Mutating a nanobody against a DUF4873 domain-containing protein

The target is a DUF4873 domain-containing protein from Micromonosporaceae: MTAYSGPATLVLPDGTEHQVILAARIEPGGAIRRWSGLCDADGQTLWDALNAATPAVLRLQDGREGRALFQADGSFSGSGPAPFE

The starting nanobody, numbered sequentially along its chain, is: QVQLQESGGGLVQAGGSLRLSCAASGSTSSIFIMGWYRQAPGKEREFVAGIYESGRTNYADSVKGRFTISRDNAKNTVYLQMNSLKPEDTAVYYCAVILLSGGAGSISGDEEYNYWGQGTQVTVSS

A model of the two together, with the target as the first chain:
Amino acid sequence: MTAYSGPATLVLPDGTEHQVILAARIEPGGAIRRWSGLCDADGQTLWDALNAATPAVLRLQDGREGRALFQADGSFSGSGPAPFE
Amino acid sequence: QVQLQESGGGLVQAGGSLRLSCAASGSTSSIFIMGWYRQAPGKEREFVAGIYESGRTNYADSVKGRFTISRDNAKNTVYLQMNSLKPEDTAVYYCAVILLSGGAGSISGDEEYNYWGQGTQVTVSS
């Protein structure tokens, strides 16, 4: 699977969990498989994710998890393997 | 499928204002993001503003503080209020949407948008 869209849980490094909607994909054409996406979440939640010392966790509805680095606009890039491959 | 219809473009003097509208019709139940792009002659299309279904917004640096995007989810319509217009804002403005049916990489990447309008001309005279 090269894409995921739908509900997910954003887990911040402080352990708090936030329900979000995201769309993500494996970036095309690269030798190294990277993944990135867009996350519709509360603005404070995204701000906290951006300023955290470690990547936040995205937990898919099936329980698989991936780590990601966020920007305030809801963009994110994966830090490690995609959870939907 | 989704059809997009822009309106509100025109000719305006520098310092003036315009309000663009874009109505989406068709299979609109899964619109995740609505956005505005613009393209001036001889230039690449560039991101202007985007808005999530929740109402959360993002802007290009060149328009922050001057442009405001808003969205009426009941009408499936996105608006762009453009204030303090400058000649460099002259471009064709395109409405676009991202559906929640496939992956997306960046709100400002034009390859992420599934459907595009035909564009509306904005001309700002000096």

Every structure and outcome here comes from computation, not from an assay.

What does p.Arg56Ser do to the nanobody? Arg56, in CDR2, lies against target Leu46 and hydrogen bonds to the backbone of target Ala72 and Asp73.

Prediction: The mutant is predicted to bind worse, and its placement on the target is uncertain. In this setting, serine's short reach probably leaves arginine's contacts unreplaced.

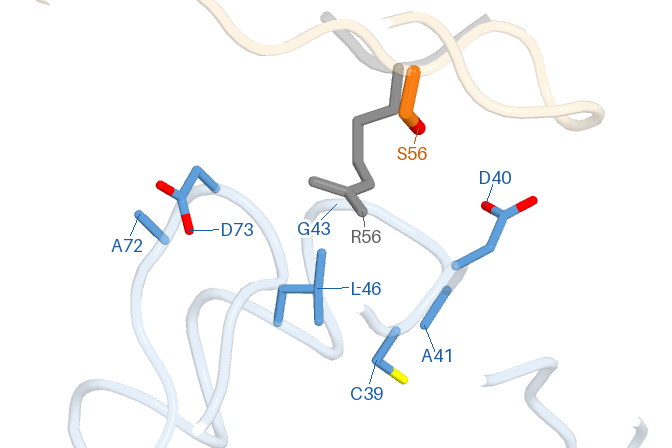
Position 56 with the old Arg in gray, the new Ser in orange and target residues, including Leu46, Ala72 and Asp73, in blue. The close-ups each come from a single predicted structure, whose polar contacts are dashed; the text follows the consensus of the predictions, so the two can differ.

How do p.Ser54Ala and p.Gly103Ala fare together? Ser54, in CDR2, hydrogen bonds to target Asp40 through both backbone and side chain. Gly103, in CDR3, grazes target Ala23, Ala24 and Arg25.

Prediction: Predicted affinity falls, with no reliable binding arrangement. Removing the hydroxyl that serves Asp40 is a plausible cause, though either mutation could contribute.

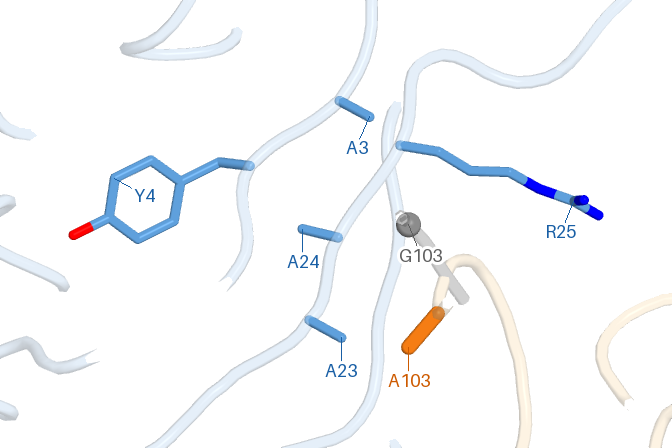
p.Gly103Ala overlaid on the earlier pose, near target Ala23, Ala24 and Arg25.

What happens with p.Ile33Phe? Ile33, in CDR1, rests against target Leu38.

Prediction: This mutation is predicted to impair binding, and the complex is poorly defined. Both side chains are hydrophobic, so the trouble may be the ring's size or shape.

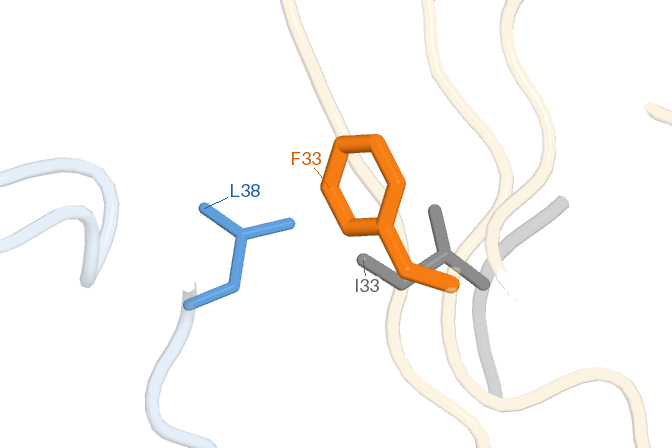
p.Ile33Phe beside target Leu38.

What about p.Tyr52Phe with p.Glu53Arg, both in CDR2? Tyr52 contacts target Cys39 and Asp40 and hydrogen bonds to the backbone of target Asp73. Glu53 only brushes target Asp40.

Prediction: The pair is a predicted loss, with no dependable placement. Phenylalanine lacks the hydroxyl for the Asp73 bond, which may matter, but the charge reversal next door clouds the reading.

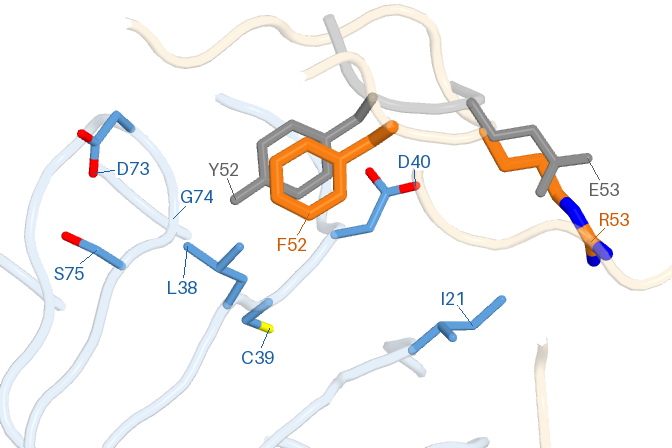
p.Tyr52Phe and p.Glu53Arg with target Cys39, Asp40 and Asp73.

How does the nanobody respond to p.Tyr52Asp and p.Glu112Ile? Tyr52 spans target Asp40 and Asp73, while Glu112, in CDR3, forms a salt bridge with target Arg25.

Prediction: By the model, this mutant is less likely to bind, and its position is unresolved. Aspartate would bring negative charge near acidic target residues, and isoleucine cannot form the salt bridge. Either could be costly.

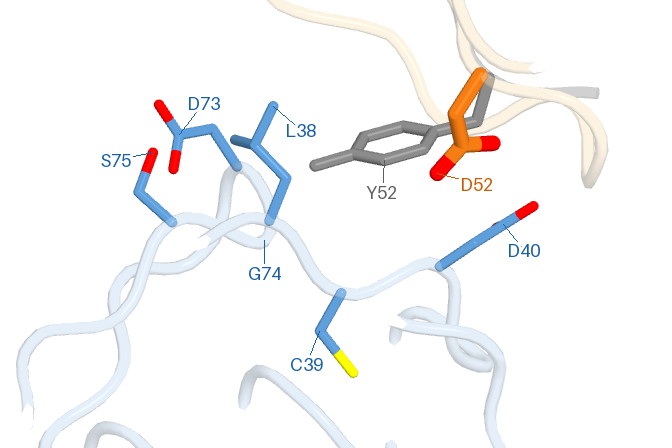
p.Tyr52Asp overlaid on the earlier pose, near target Cys39, Asp40 and Asp73.

What follows from p.Arg56Ala plus p.Ser106Tyr? Arg56 reaches target Leu46, Ala72 and Asp73. Ser106, in CDR3, skims target Leu38 and Ser75.

Prediction: Binding is predicted to be worse, and no clear docking emerges. The loss of arginine's contacts may be responsible, as may the added bulk of tyrosine.

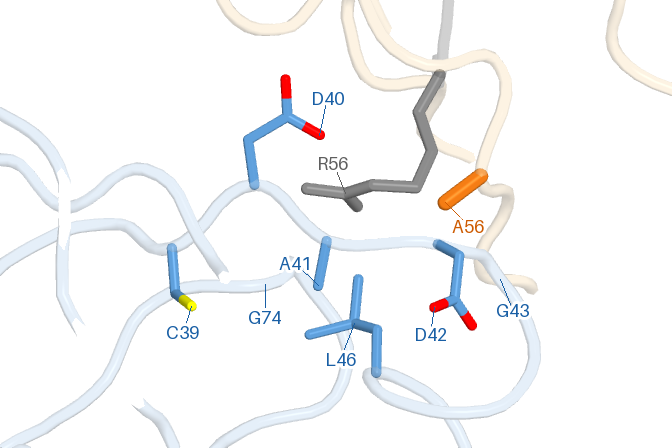
p.Arg56Ala near target Asp40, Ala41, Gly43 and Leu46.

What is the effect of p.Ser108Thr? Ser108 sits in CDR3 and has no consistent contact with the target.

Prediction: The mutant is predicted to bind far better and becomes the working design. Thr108 has no consistent contact either, so contacts do not explain the gain. Its branched side chain might steady the loop, but that is conjecture.

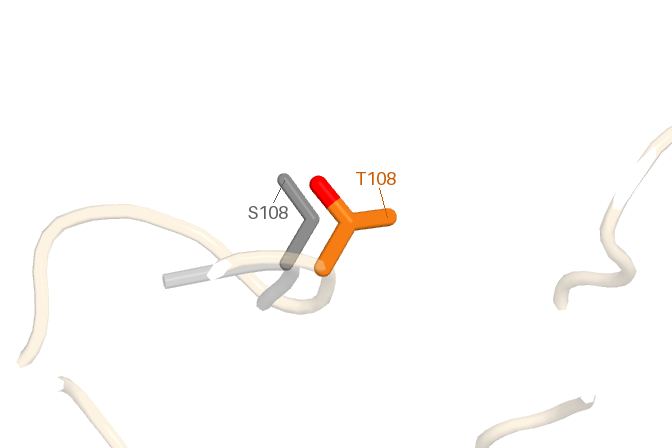
p.Ser108Thr, with no target residue close enough to draw.

With Thr108 in place, what does p.Gly103Leu do? Gly103 makes only glancing contact with target Ala23, Ala24 and Arg25.

Prediction: Predicted affinity falls. Leu103 finds no lasting partner, binder Ala104 loses target Leu38, and binder Glu112 loses its salt bridge to target Arg25. This version of the loop seems to accommodate leucine poorly.

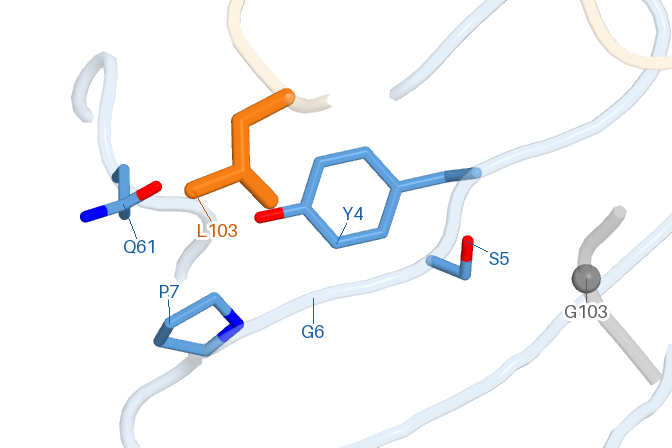
p.Gly103Leu with the old binder overlaid on the new pose, near target Tyr4, Ser5 and Gly6.

How about p.Phe32Tyr and p.Arg56Ile? Phe32, in CDR1, nestles among target Ile21, Ala23, Leu38 and Asp40. Arg56 now contacts target Gly43 and Leu46 and hydrogen bonds to the backbone of target Ala72.

Prediction: This is a large predicted loss, and the model cannot place the binder reliably. A hydroxyl may sit badly in Phe32's mostly nonpolar surroundings, and isoleucine's side chain cannot hydrogen bond. Their shares cannot be separated.

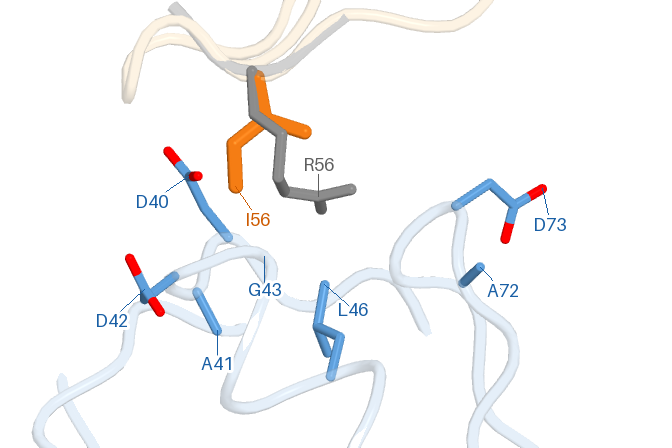
p.Arg56Ile overlaid on the earlier pose, near target Gly43, Leu46 and Ala72.

What do p.Gly105Leu and p.Asp110Glu bring to CDR3? Gly105 hovers at the edge of contact with target Arg25, Glu27, Ser36, Gly37, Leu38 and Ser75. Asp110 has no regular partner on the target.

Prediction: The pair is predicted to improve binding, and both mutations join the working design. Leu105 settles against target Arg25, Glu27 and Ser36, while Glu110 stays off the interface. Binder Gly103 gains a backbone hydrogen bond to target Arg25, though binder Tyr52 loses target Cys39. Leucine plausibly fills space that glycine left empty, but it is not tested alone.

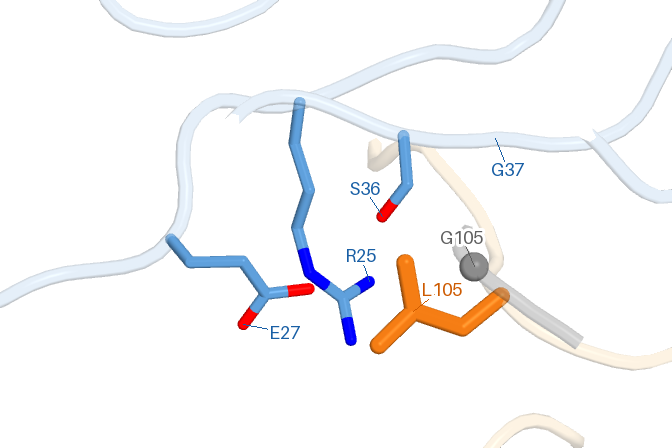
p.Gly105Leu with target Arg25, Glu27, Ser36 and Gly37.

What does p.Ser54Glu do by itself? Ser54 still engages target Asp40 with backbone and side-chain hydrogen bonds.

Prediction: The mutant is much less likely to bind, by the model, and has no settled placement. Glutamate trades a small hydrogen bond donor for a longer, negative side chain that Asp40 probably repels.

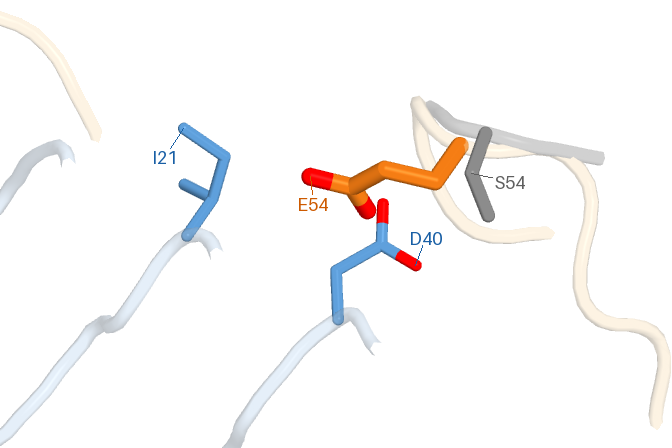
p.Ser54Glu overlaid on the earlier pose, near target Ile21 and Asp40.

How does p.Tyr52Phe fare alongside p.Ala104Ser? Tyr52 contacts target Asp40 and bonds to the backbone of target Asp73. Ala104, in CDR3, lies against target Leu38 and shares a backbone hydrogen bond with it.

Prediction: Together they are predicted to impair binding. Phe52 keeps Asp40 but loses the Asp73 bond. Ser104 keeps its contacts and adds a backbone bond to target Ala23, which binder Leu100 no longer touches. The missing tyrosine hydroxyl is a likely suspect, consistent with the earlier mutants at position 52.

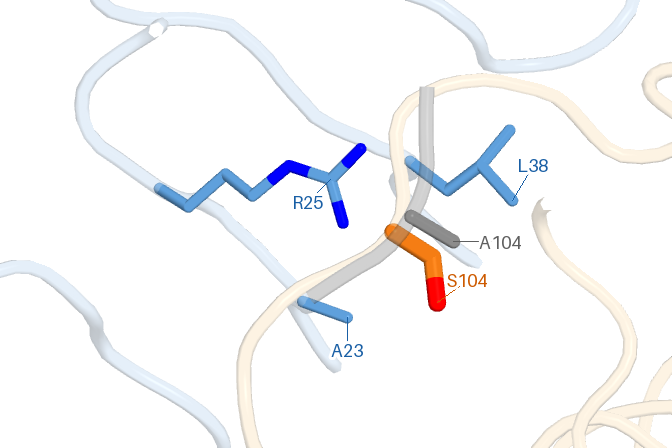
p.Ala104Ser with target Ala23, Arg25 and Leu38.

What comes of p.Leu105Ile and p.Ser106Thr? Leu105 covers target Arg25, Glu27 and Ser36, and Ser106 lightly touches target Leu38.

Prediction: Predicted affinity falls sharply. The binder shifts, with Ile105 making a backbone hydrogen bond to target Ala3 and Thr106 grazing target Thr2. Binder Phe32, Ile33 and Tyr52 pick up contacts, while binder Arg56 and Leu100 lose some. Both new side chains branch close to the backbone, which may force a different loop shape.

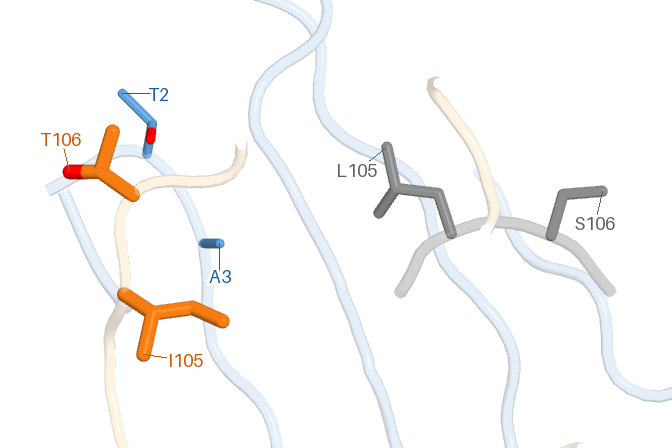
p.Leu105Ile and p.Ser106Thr with the old binder overlaid on the new pose, near target Thr2 and Ala3.

What about p.Gly103Ala with p.Ser106Leu? The backbone of Gly103 hydrogen bonds to target Arg25, and Ser106 just reaches target Leu38.

Prediction: The mutant is predicted to bind far worse. Ala103 loses the Arg25 bond and merely skims the surface, and Leu106 gains no firmer hold on Leu38. Binder Leu100 loses target Ala23, although binder Arg56 gains a bond to the backbone of target Cys39. CDR3 may sit less snugly, through either mutation.

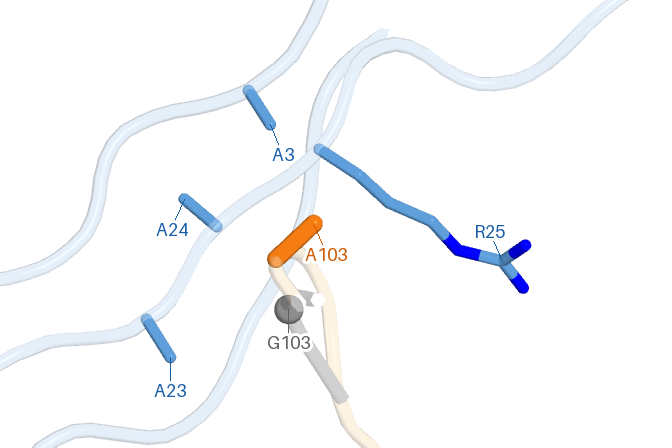
p.Gly103Ala with target Ala3, Ala23, Ala24 and Arg25.

What happens when p.Arg56Ser and p.Gly103Leu are combined? Arg56 contacts target Leu46 and bonds to the backbone of target Ala72 and Asp73. Gly103 has its backbone bond to target Arg25.

Prediction: The combination is a predicted gain and becomes the working design, although each mutation alone was a predicted loss earlier. Ser56 hydrogen bonds to the backbone of target Ala41, and binder Glu53 gains a backbone bond to target Asp40. Leu103 keeps the Arg25 bond and covers target Ala3 and Ala23. Meanwhile, binder Phe32 and Leu100 give up Ala23, and binder Ala104 loses its bond to target Leu38. The mutations may depend on each other, or on changes adopted since, such as Leu105.

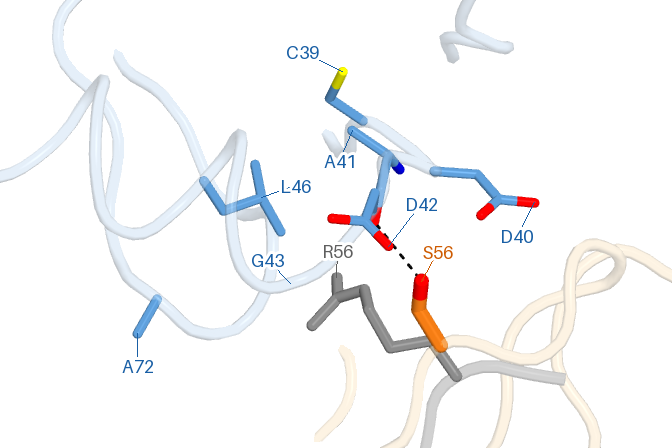
p.Arg56Ser near target Asp40, Ala41, Leu46 and Ala72.

How do p.Glu53Gln and p.Ile107Leu affect this design? The backbone of Glu53 bonds to target Asp40, and Ile107, in CDR3, leans on target Asp73.

Prediction: The model makes this mutant less likely to bind. Both new residues keep those contacts, while target Ala23 passes from binder Leu103 to binder Phe32. Such small differences do not clearly explain the result.

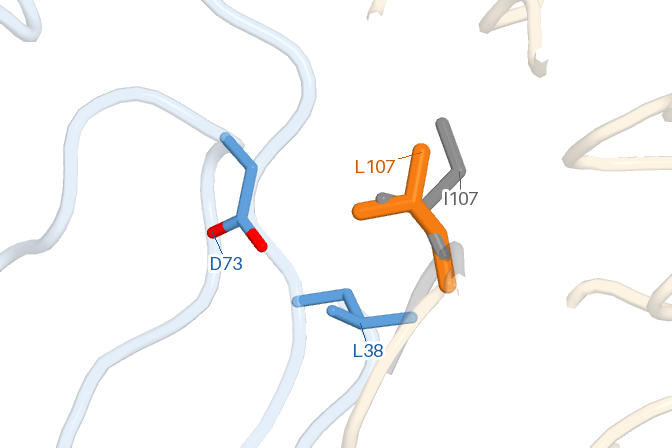
p.Ile107Leu with target Leu38 and Asp73.

What do p.Ile33Tyr and p.Tyr52Leu do? Ile33 now only brushes target Leu38. Tyr52 still contacts target Asp40 and bonds to the backbone of target Asp73.

Prediction: They are predicted to impair binding severely, leaving the arrangement uncertain. Leucine cannot make the Asp73 bond, and position 33 again receives a ring that may not fit. Either or both could be responsible.

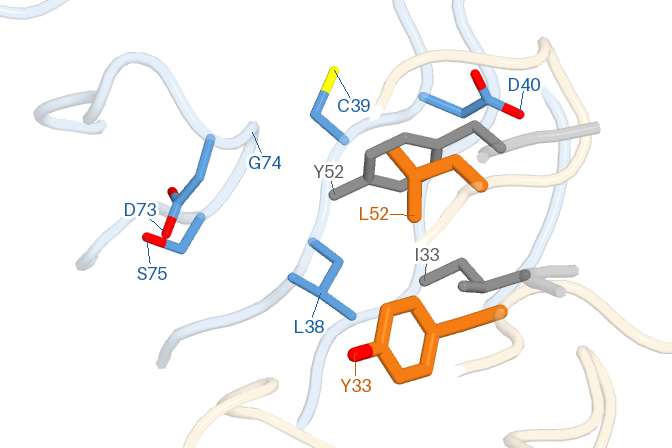
p.Tyr52Leu and p.Ile33Tyr with target Leu38, Asp40 and Asp73.

What is the result of p.Ser54Lys with p.Ala104Tyr? Ser54 hydrogen bonds to target Asp40, while Ala104 is in faint contact with target Ala23, Gly37 and Leu38.

Prediction: Predicted affinity drops steeply. Lys54 lies along target Val20, Ile21 and Asp40, keeping the backbone bond but losing the side-chain one despite its complementary charge. Tyr104 meets target Ala23, and binder Leu103 loses its bond to target Arg25. New contacts from binder Phe32, Tyr52 and Ser56 apparently cannot make up for those losses.

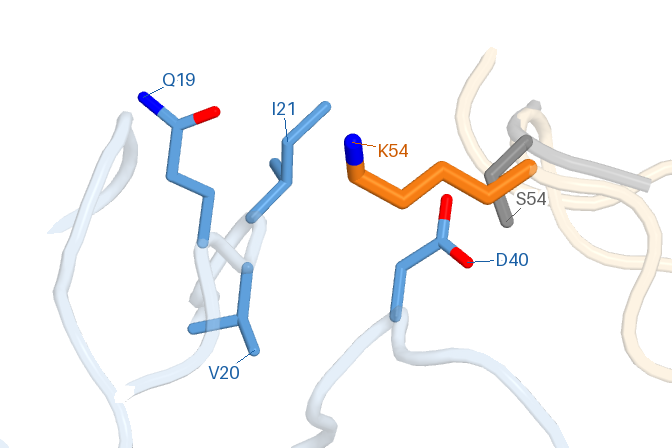
p.Ser54Lys with target Val20, Ile21 and Asp40.

How does the design take p.Ala104Leu and p.Ile107Arg? Ala104 sits close to target Ala23, Gly37 and Leu38, and Ile107 rests on target Asp73.

Prediction: The mutant is predicted to bind much worse, with no trustworthy placement. Arginine could in principle pair with Asp73, but it may fit poorly here, or leucine may crowd position 104.

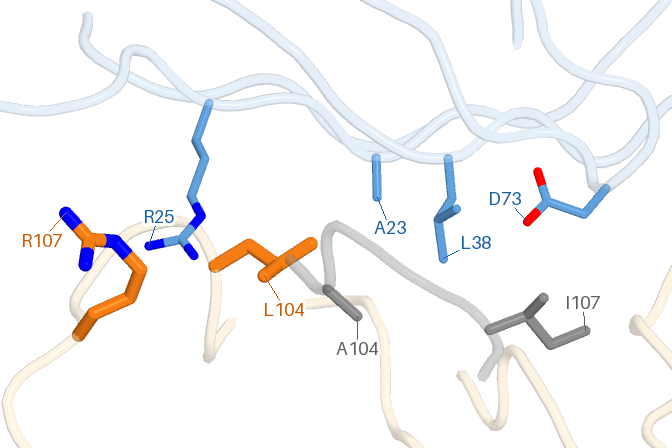
p.Ile107Arg and p.Ala104Leu overlaid on the earlier pose, near target Ala23, Leu38 and Asp73.

The best design overall carries p.Arg56Ser, p.Gly103Leu, p.Gly105Leu, p.Ser108Thr and p.Asp110Glu. It is predicted to bind far better than the starting nanobody, with a confidently modelled interface.

Its sequence is: QVQLQESGGGLVQAGGSLRLSCAASGSTSSIFIMGWYRQAPGKEREFVAGIYESGSTNYADSVKGRFTISRDNAKNTVYLQMNSLKPEDTAVYYCAVILLSGLALSITGEEEYNYWGQGTQVTVSS

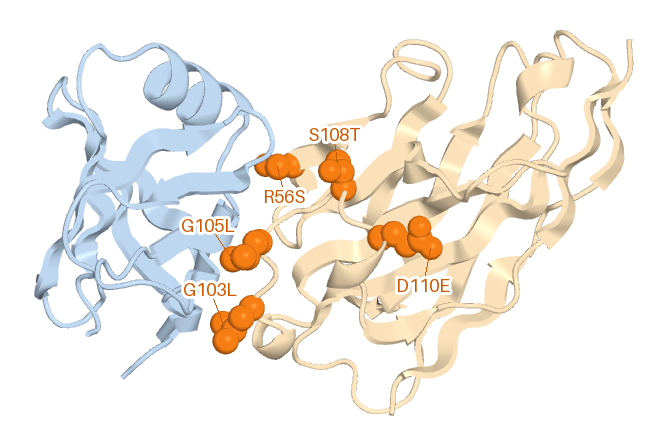
The final complex, with the target in pale blue, the binder in pale orange and side chains that differ from the start as orange spheres.

For this target, the predictions favor a CDR2 that supplies hydrogen bonds. Binder Ser54 offers a small hydroxyl to target Asp40, supported by the backbone of binder Glu53. Binder Tyr52 provides a ring against Asp40 and a hydroxyl for the backbone of target Asp73. Binder Ser56 bonds to the backbone of target Ala41, but is favored only in the later design, together with Leu103.

Around these bonds, the predictions favor mostly hydrophobic side chains. Binder Phe32 covers target Ile21, Leu38 and Asp40, and binder Leu100 meets target Ser5 and Ile21. Binder Leu103 lies over target Ala3 and Ala23 while its backbone bonds to target Arg25. Binder Leu105 rests on target Arg25 and Ser36, and binder Ile107 and Asn58 on target Asp73. Threonine is favored at binder position 108, for reasons the contacts do not reveal.

The clearest things to avoid in the binder, by these predictions, are glutamate at 54 and phenylalanine at 33. Replacing Tyr52 or enlarging Ala104 or Ser106 also looks unfavorable, though that evidence comes only from paired mutations. Adding positive charge near the target's aspartates brings no predicted gain in the pairs tried.